# Swapping antibody side chains against a Sutterella UPF0033 protein

The target is a UPF0033 domain-containing protein from Sutterella, possibly just one domain of it. The site combines a loop, a lysine-rich helical stretch and a second helical stretch bearing acidic, polar and aromatic side chains.

Target sequence: MTETLEVVDLCLPGLNCPMPVLRAKKALAKMAGGTLLRVVSTDRHSLADLAEFCRQTGHELVSQNTDEAAGEYVTVIRRRED

Starting antibody Fv: VH: DVQLQESGPSLVKPSQTLSLTCSVTGDSVSSFLWSWIRKFPGNRLEYMGYVAPSGYTDYNPSLKSRISITRDTSKNQYYLDLNSVTTEDTATYYCANYFYEYWGQGTLVTVSA VL: DIVLTQSPATLSVTPGNSVSLSCRASQSVDDDLHWYQQKSHESPRLLIKYASIRHSGIPSRFRGRGRGTRFRLSINSVETEDFGMYFCQQTGVLRITFGGGTKLEIK

In silico complex, binder last:
């Protein structure tokens, strides 16, 4: 069966360190465990910052992708259970 | 589990630099945002600043000309230097992660001739 | 900077009664408002995050509400371990600020 359909999109154009992490943390605090957050940032530092955030908090880093032509950096995070 | 511990002198003379160390266990100082906060007599809390994983810092504007926050990843510590202190800098100093879920125990620093 | 004004400065209560603490922001912080408890000789403890979400391990007698500029922390049936200082904090802008605190003391 397909897992939960809930994917929360968080688009953060123009926001620089540390704002992508702060916005992601806020969104995850309001989400159910196991659901997905997709963060789209224009700050290339967001990839490293969000990866470290996941490691520290226990949220699962599902994927990271870069579209250099569009200047977009995408991180997908699965909200930890609890 | 993350634990933080402040250390440094409890008495500093006016015009000197207040230097404090935060020792972190259970996580890396290179792995997130780490901050300093102080509590004045009368219980007012003041955010002082933080250091990010990239090494970037942000400081409270009221302290910007006097404050420096640095880190040493090999010792898993980060530091506060506050220059040119006066008696008004007497406070209990805390280290904490940026989201304030983990705090050190606090260390009282008295600035007195 | 965003000024957070807490009231009252001191609140005296008999255990078993309920109280409400106020925090007012000088400009909107949406729901980026958090509440901390600090007992004597202890570091602050996070109680409520994002105005209304209890932090892990916080008893249900603590409840936060509000959005924008006006926020309240309620404590139903105050217990003896609840006495101490309570601070609000905003993270709606990068320059984080704290309120002046409310002291909750035994009547």
């Amino acid at each position: 069966m397909t897992e939960t359909l809930e994917v929360v999109d968080l688009c953060l154009p123009g926001l620089n360190c540390p704002m992508p992490v702060l916005r992601a943390k806020k969104a995850l605090a309001k989400m159910a465990g196991g659901t997905l957050l997709r963060v789209v940032s224009t700050d290339r530092h967001s990839l490293a910052d969000l990866a470290e955030f996941c490691r520290q908090t226990g949220h699962e880093l599902v994927s990271q992708n870069t579209d250099e032509a569009a200047g977009e950096y995408v991180t997908v995070i699965r909200r930890r259970e609890d | 589990d993350v634990q933080l511990q402040e250390s440094g002198p409890s008495l500093v003379k006016p015009s000197q630099t207040l230097s404090l160390t935060c020792s972190v266990t259970g996580d890396s100082v290179s792995s997130f945002l780490w901050s300093w906060i102080r509590k004045f007599p009368g219980n007012r809390l003041e955010y002082m600043g933080y250091v990010a994983p990239s090494g970037y810092t942000d400081y409270n504007p009221s302290l910007k000309s006097r404050i420096s926050i640095t880190r040493d990843t090999s010792k898993n510590q980060y530091y506060l230097d506050l220059n040119s202190v006066t008696t008004e800098d007497t406070a209990t100093y805390y280290c904490a992660n940026y989201f304030y879920e983990y705090w050190g125990q606090g260390t009282l620093v008295t600035v007195s001739a | 900077d965003i000024v957070l004004t807490q009231s009252p400065a001191t609140l005296s209560v008999t255990p078993g009664n309920s109280v409400s603490l106020s925090c007012r922001a000088s400009q909107s912080v949406d729901d980026d408002l958090h509440w901390y408890q600090q007992k004597s000789h202890e570091s602050p403890r996070l109680l409520i995050k994002y105005a209304s979400i209890r932090h892990s391990g916080i008893p249900s007698r603590f409840r936060g509400r509000g959005r924008g500029t006006r926020f309240r922390l309620s404590i139903n049936s105050v217990e003896t371990e609840d006495f101490g200082m309570y601070f609000c904090q905003q993270t709606g802008v990068l320059r984080i600020t704290f309120g002046g605190g409310t002291k909750l003391e035994i009547k």

Numbering runs sequentially along each chain, without an antibody scheme. All structures and outcomes here are computed, and none is measured. Each mutant is compared with the baseline, the best design so far.

## Heavy-chain F99V and light-chain Y50R

Q: What happens when two aromatics become valine and arginine?

A: The pair is predicted to be strongly deleterious. In the baseline, heavy-chain F99 (CDR-H3) rests on target L22 and K25, and light-chain Y50 (CDR-L2) on target K26 and A29. The mutant cannot be placed reliably. Lost ring surface or a positive charge among lysines could be responsible.

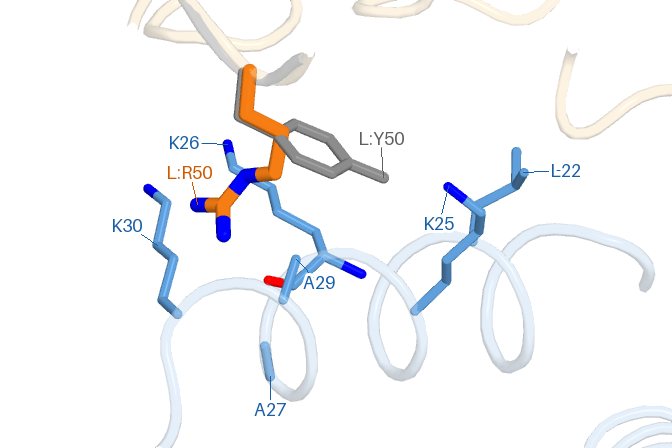
Light-chain Y50R, overlaid on the baseline complex, near target K25, K26, A29 and K30, with the old side chain gray, the new one orange and target residues blue. Only one of the repeated predictions is pictured each time, with dashes for its possible hydrogen bonds; the discussion ignores those that don't recur across predictions.

## Heavy-chain S54R

Q: How does arginine fare at this CDR-H2 position?

A: It is expected to enhance affinity. Serine has no lasting contact, whereas arginine lies against target H45 and forms a salt bridge with D49. That reach and charge apparently outweigh light-chain K49 coming close to the like-charged target K25. This mutant becomes the baseline.

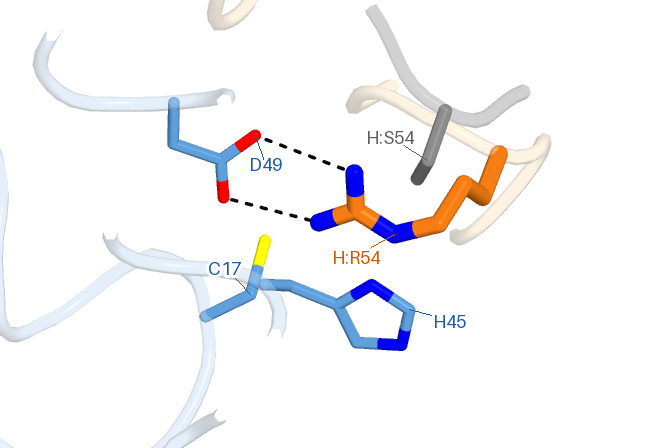
Heavy-chain S54R with target C17, H45 and D49.

## Heavy-chain Y98D

Q: Can aspartate replace this CDR-H3 tyrosine?

A: The swap is predicted to be neutral and is not kept. Tyrosine leans on target L22, while aspartate only grazes Q56. Heavy-chain Y56 picks up target C17 and light-chain K49 moves away from target K25, perhaps offsetting the loss.

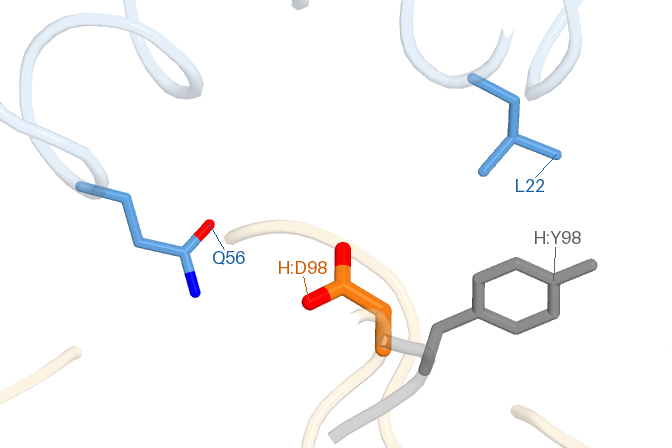
Heavy-chain Y98D with target L22 and Q56.

## Heavy-chain F32V

Q: What does a smaller hydrophobic residue do in CDR-H1?

A: Valine is computed to be unfavorable, so the baseline stands. Phenylalanine contacts target V21, whereas valine meets F53 instead. The smaller side chain may fill this space less well.

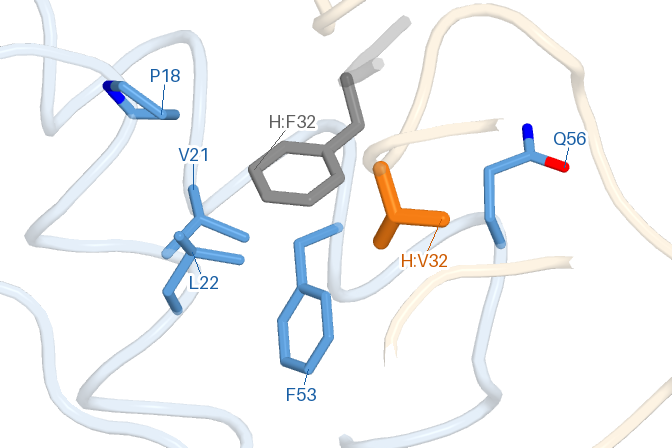
Heavy-chain F32V with target V21, F53 and Q56.

## Heavy-chain Y98L and light-chain Y50H

Q: Can leucine and histidine stand in for two tyrosines?

A: Together they are expected to reduce affinity sharply. No dependable complex emerges to show what replaces the contacts with target L22, K26 and A29. Since heavy-chain position 98 tolerates aspartate, suspicion falls on the light-chain swap, though it is not isolated.

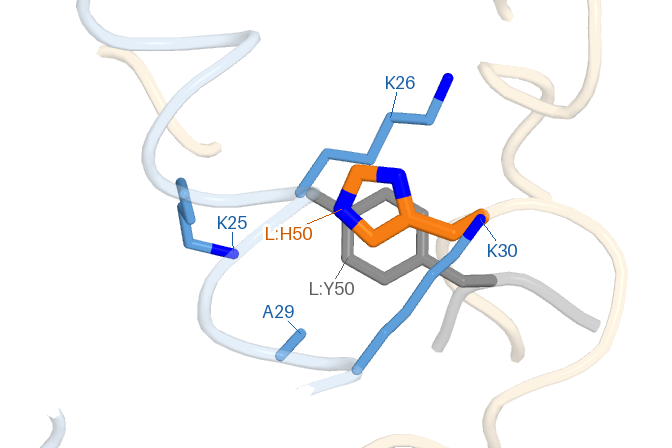
Light-chain Y50H with target K25, K26, A29 and K30.

## Heavy-chain D58N

Q: Does removing this CDR-H2 charge matter?

A: The change is predicted to be neutral. Neither side chain holds a contact with the target, and the baseline keeps aspartate.

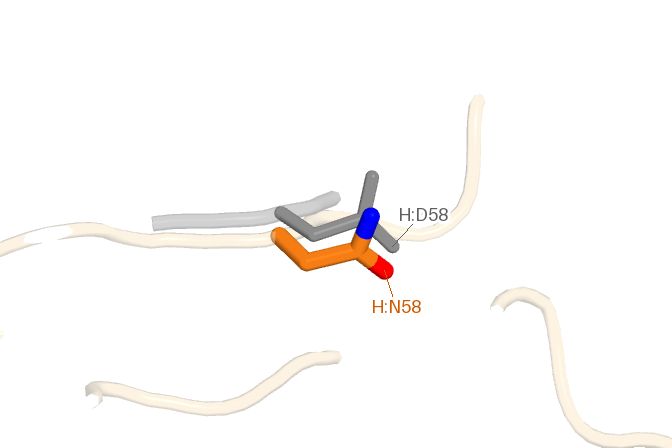
Heavy-chain D58N, with no target residue near enough to draw.

## Heavy-chain F99W

Q: What about a larger ring in CDR-H3?

A: Tryptophan is computed to make little difference and is set aside. The baseline phenylalanine now touches target K25 and F53. Tryptophan keeps K25 and trades F53 for V21 and L22, seemingly an even exchange of nonpolar surface.

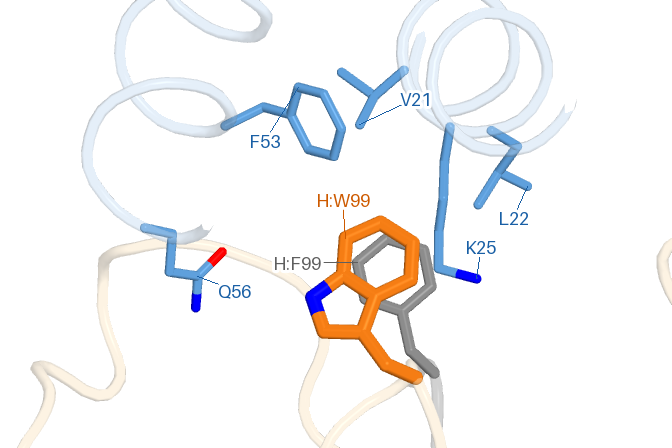
Heavy-chain F99W with target V21, L22, K25 and F53.

## Heavy-chain Y56I and light-chain G92Y

Q: What follows from changing CDR-H2 and CDR-L3 together?

A: The combination is predicted to be beneficial, and both swaps enter the baseline. Isoleucine settles against target C17, a suitably nonpolar partner that the tyrosine did not steadily engage. Light-chain position 92 has no lasting contact before or after, while light-chain K49 no longer sits near target K25. Neither swap can be credited alone.

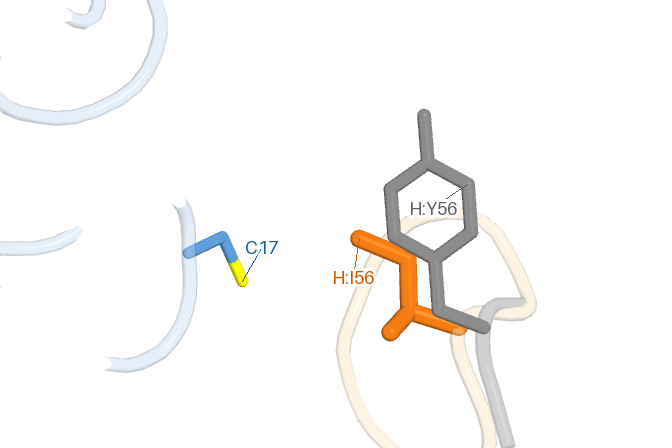
Heavy-chain Y56I with target C17.

## Heavy-chain F32V on the current baseline

Q: How does this valine behave in its new setting?

A: This time it is predicted to be neutral, and phenylalanine stays. The ring contacts target P18, V21 and L22, whereas valine contacts Q56. These contacts do not explain the tolerance, but the ring's value seems to depend on context.

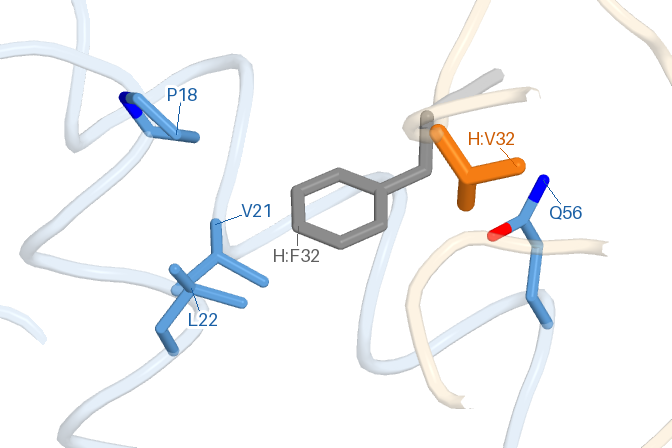
Heavy-chain F32V with target P18, V21, L22 and Q56.

## Heavy-chain R54S and F99I

Q: What if serine returns while isoleucine enters CDR-H3?

A: This mutant is expected to reduce affinity. Serine merely brushes target C17 and H45 and loses the D49 salt bridge. Isoleucine keeps target K25 but not F53, and heavy-chain F32 leaves target V21. Undoing the earlier arginine gain probably contributes, but isoleucine may too.

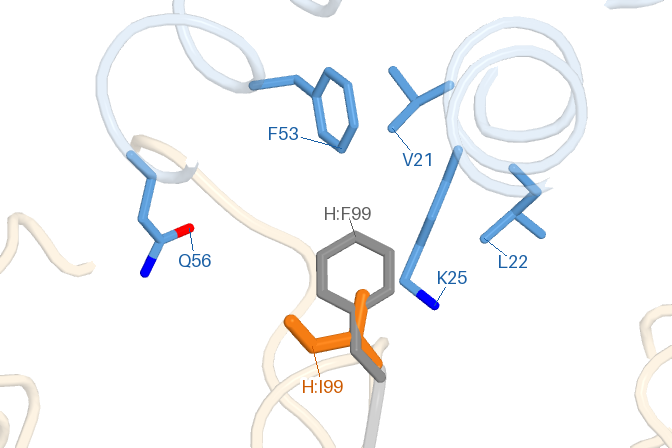
Heavy-chain F99I with target V21, L22, K25 and F53.

## Light-chain Y50F

Q: What is the effect of removing just a hydroxyl?

A: It is computed to be unfavorable. Both rings lie against target K26 and A29, so the contacts offer no explanation. The hydroxyl may suit the polar surroundings, and tyrosine stays.

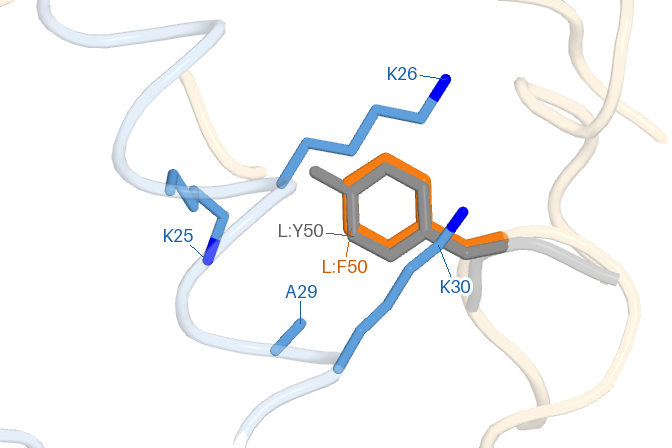
Light-chain Y50F with target K25, K26, A29 and K30.

## Heavy-chain Y50K and light-chain D32F

Q: How does adding a lysine while removing an aspartate play out?

A: The pair is predicted to be severely deleterious. In the baseline, heavy-chain Y50 (CDR-H2) skims target P18, and light-chain D32 (CDR-L1) nestles against target K26 in a salt bridge. The mutant's placement is uncertain. Phenylalanine cannot pair with that charge, a plausible cause, although the new lysine could also hurt.

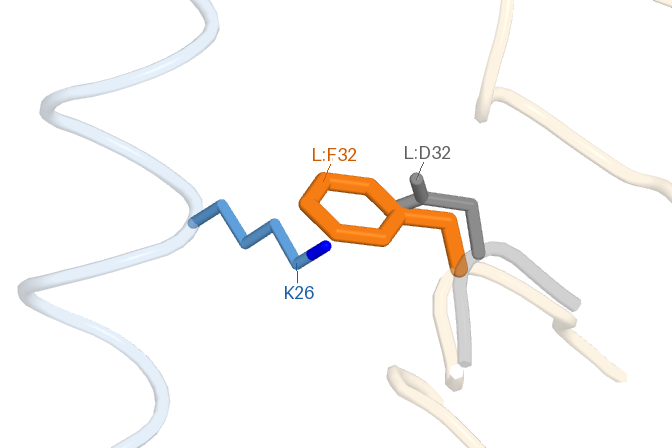
Light-chain D32F, overlaid on the baseline complex, with target K26.

## Heavy-chain R54F and light-chain I53W

Q: How do aromatics fare in CDR-H2 and CDR-L2?

A: These two are computed to be unfavorable together. Phenylalanine retains target H45 but cannot bridge to D49. Isoleucine touches target A29 and K30, tryptophan only K30. Heavy-chain F32 gains target F53 and Q56, apparently too little to compensate.

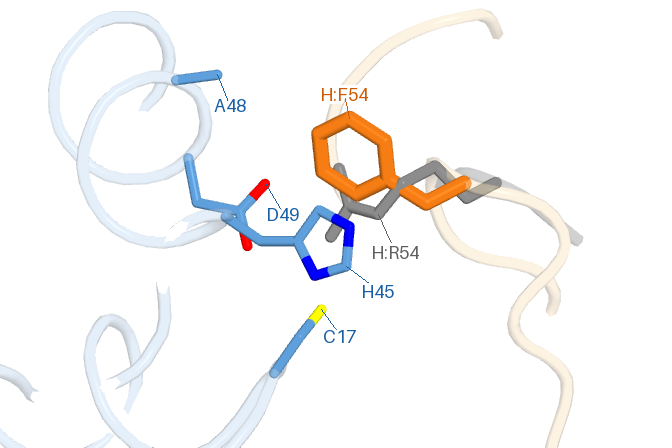
Heavy-chain R54F with target H45 and D49.

## Heavy-chain L33V and light-chain Y50D

Q: What results from a shorter CDR-H1 residue and an acid facing the lysines?

A: A large reduction in affinity is expected. Valine keeps target P18 and adds L22. Aspartate forms a salt bridge with target K26 and trades A29 for K30. However, heavy-chain D27 loses target Q56, including a hydrogen bond, and heavy-chain S31 loses target E52. A new salt bridge can accompany a poorer overall fit.

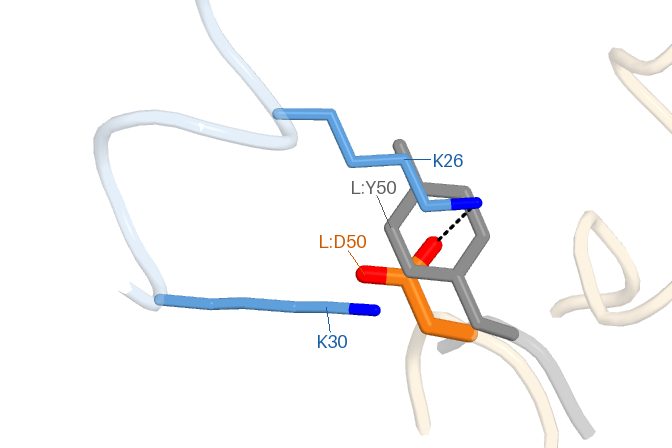
Light-chain Y50D with target K26 and K30, the baseline binder overlaid on the mutant complex.

## Heavy-chain D27I and L33F

Q: What does a more hydrophobic CDR-H1 do?

A: The net effect is predicted to be neutral, and neither swap is kept. Isoleucine still touches target Q56, giving up aspartate's hydrogen bond but also its likely repulsion with target E52. Phenylalanine adds target L22 to P18, while heavy-chain F32 shifts from target V21 to Q56. Gains and losses may cancel.

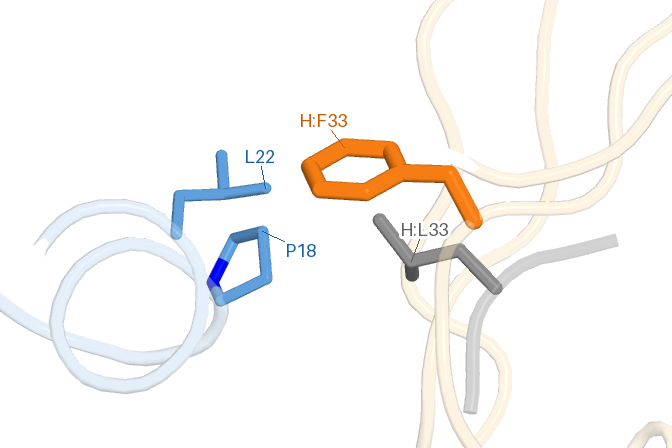
Heavy-chain L33F with target P18 and L22.

## Heavy-chain L33T and Y50T

Q: Do two threonines suit the area around target P18?

A: They are predicted to be deleterious. Heavy-chain position 33 now only grazes P18, and heavy-chain position 50 loses its faint contact. Light-chain L94 also leaves target M19. Small polar side chains probably cover this nonpolar patch poorly.

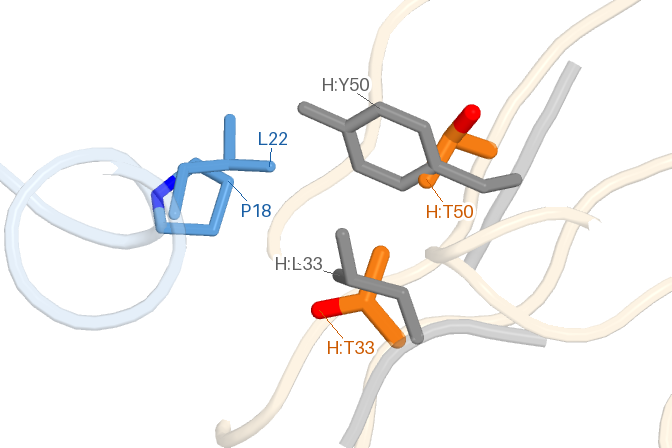
Heavy-chain L33T and Y50T with target P18 and L22.

## Heavy-chain S31G and D58N

Q: What happens when a CDR-H1 glycine accompanies the CDR-H2 asparagine?

A: The pair is expected to enhance affinity, and both swaps are kept. Serine rests on target E52, while glycine only skims E52 and Q56. Neighboring heavy-chain F32 gains a backbone hydrogen bond to target Q56, perhaps because glycine lets the loop adjust. Asparagine again makes no lasting contact. Its earlier neutrality points toward glycine, but that comparison used a different baseline.

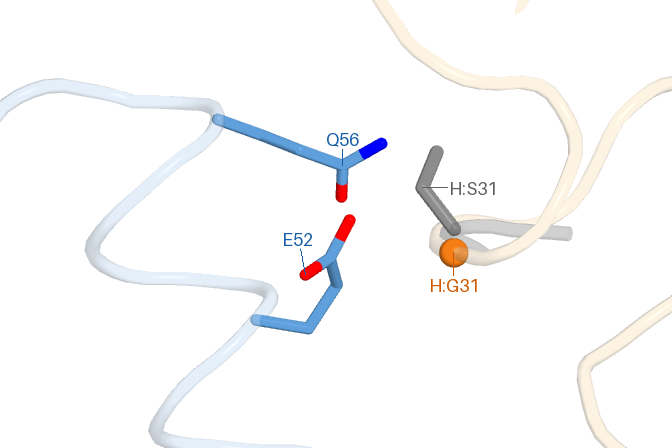
Heavy-chain S31G with target E52 and Q56.

## What this target wants from a binder

The best design carries heavy-chain S31G, S54R, Y56I and D58N, plus light-chain G92Y. It is computed to be far more favorable than the start, with moderate confidence in its interface.

Final sequences: VH: DVQLQESGPSLVKPSQTLSLTCSVTGDSVSGFLWSWIRKFPGNRLEYMGYVAPRGITNYNPSLKSRISITRDTSKNQYYLDLNSVTTEDTATYYCANYFYEYWGQGTLVTVSA VL: DIVLTQSPATLSVTPGNSVSLSCRASQSVDDDLHWYQQKSHESPRLLIKYASIRHSGIPSRFRGRGRGTRFRLSINSVETEDFGMYFCQQTYVLRITFGGGTKLEIK

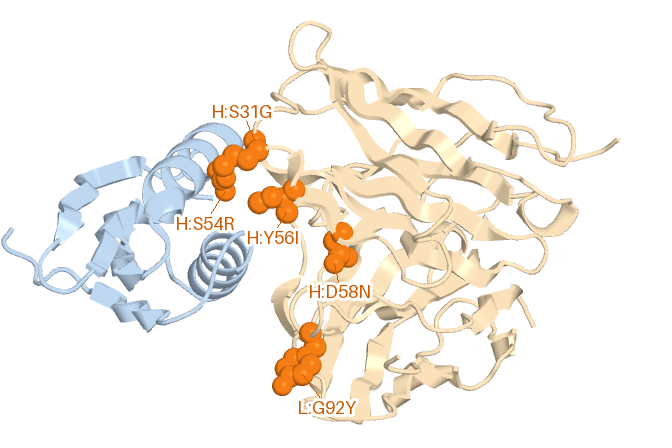
The final complex, with the target pale blue, the binder pale orange and side chains that differ from the start as orange spheres.

The predictions favor matching charge locally. Acidic light-chain D30, D31 and D32 pair with target K26, and light-chain D31 also with target K30, while heavy-chain R54 serves target H45 and D49. Light-chain position 50 prefers tyrosine against target K26 and A29, where even phenylalanine falls short.

Nonpolar contacts fill the rest: heavy-chain L33 and light-chain L94 on target P18, heavy-chain I56 on target C17, and phenylalanine or tryptophan at heavy-chain position 99 on target K25. Heavy-chain G31 accompanies a backbone hydrogen bond to target Q56. Heavy-chain positions 27, 58 and 98 look more forgiving, and heavy-chain F32 matters in some settings.

The modelled results argue against replacing light-chain Y50. With less certainty, because those swaps came in pairs, they also discourage losing the salt bridges to target D49 and K26 or putting small polar residues around target P18.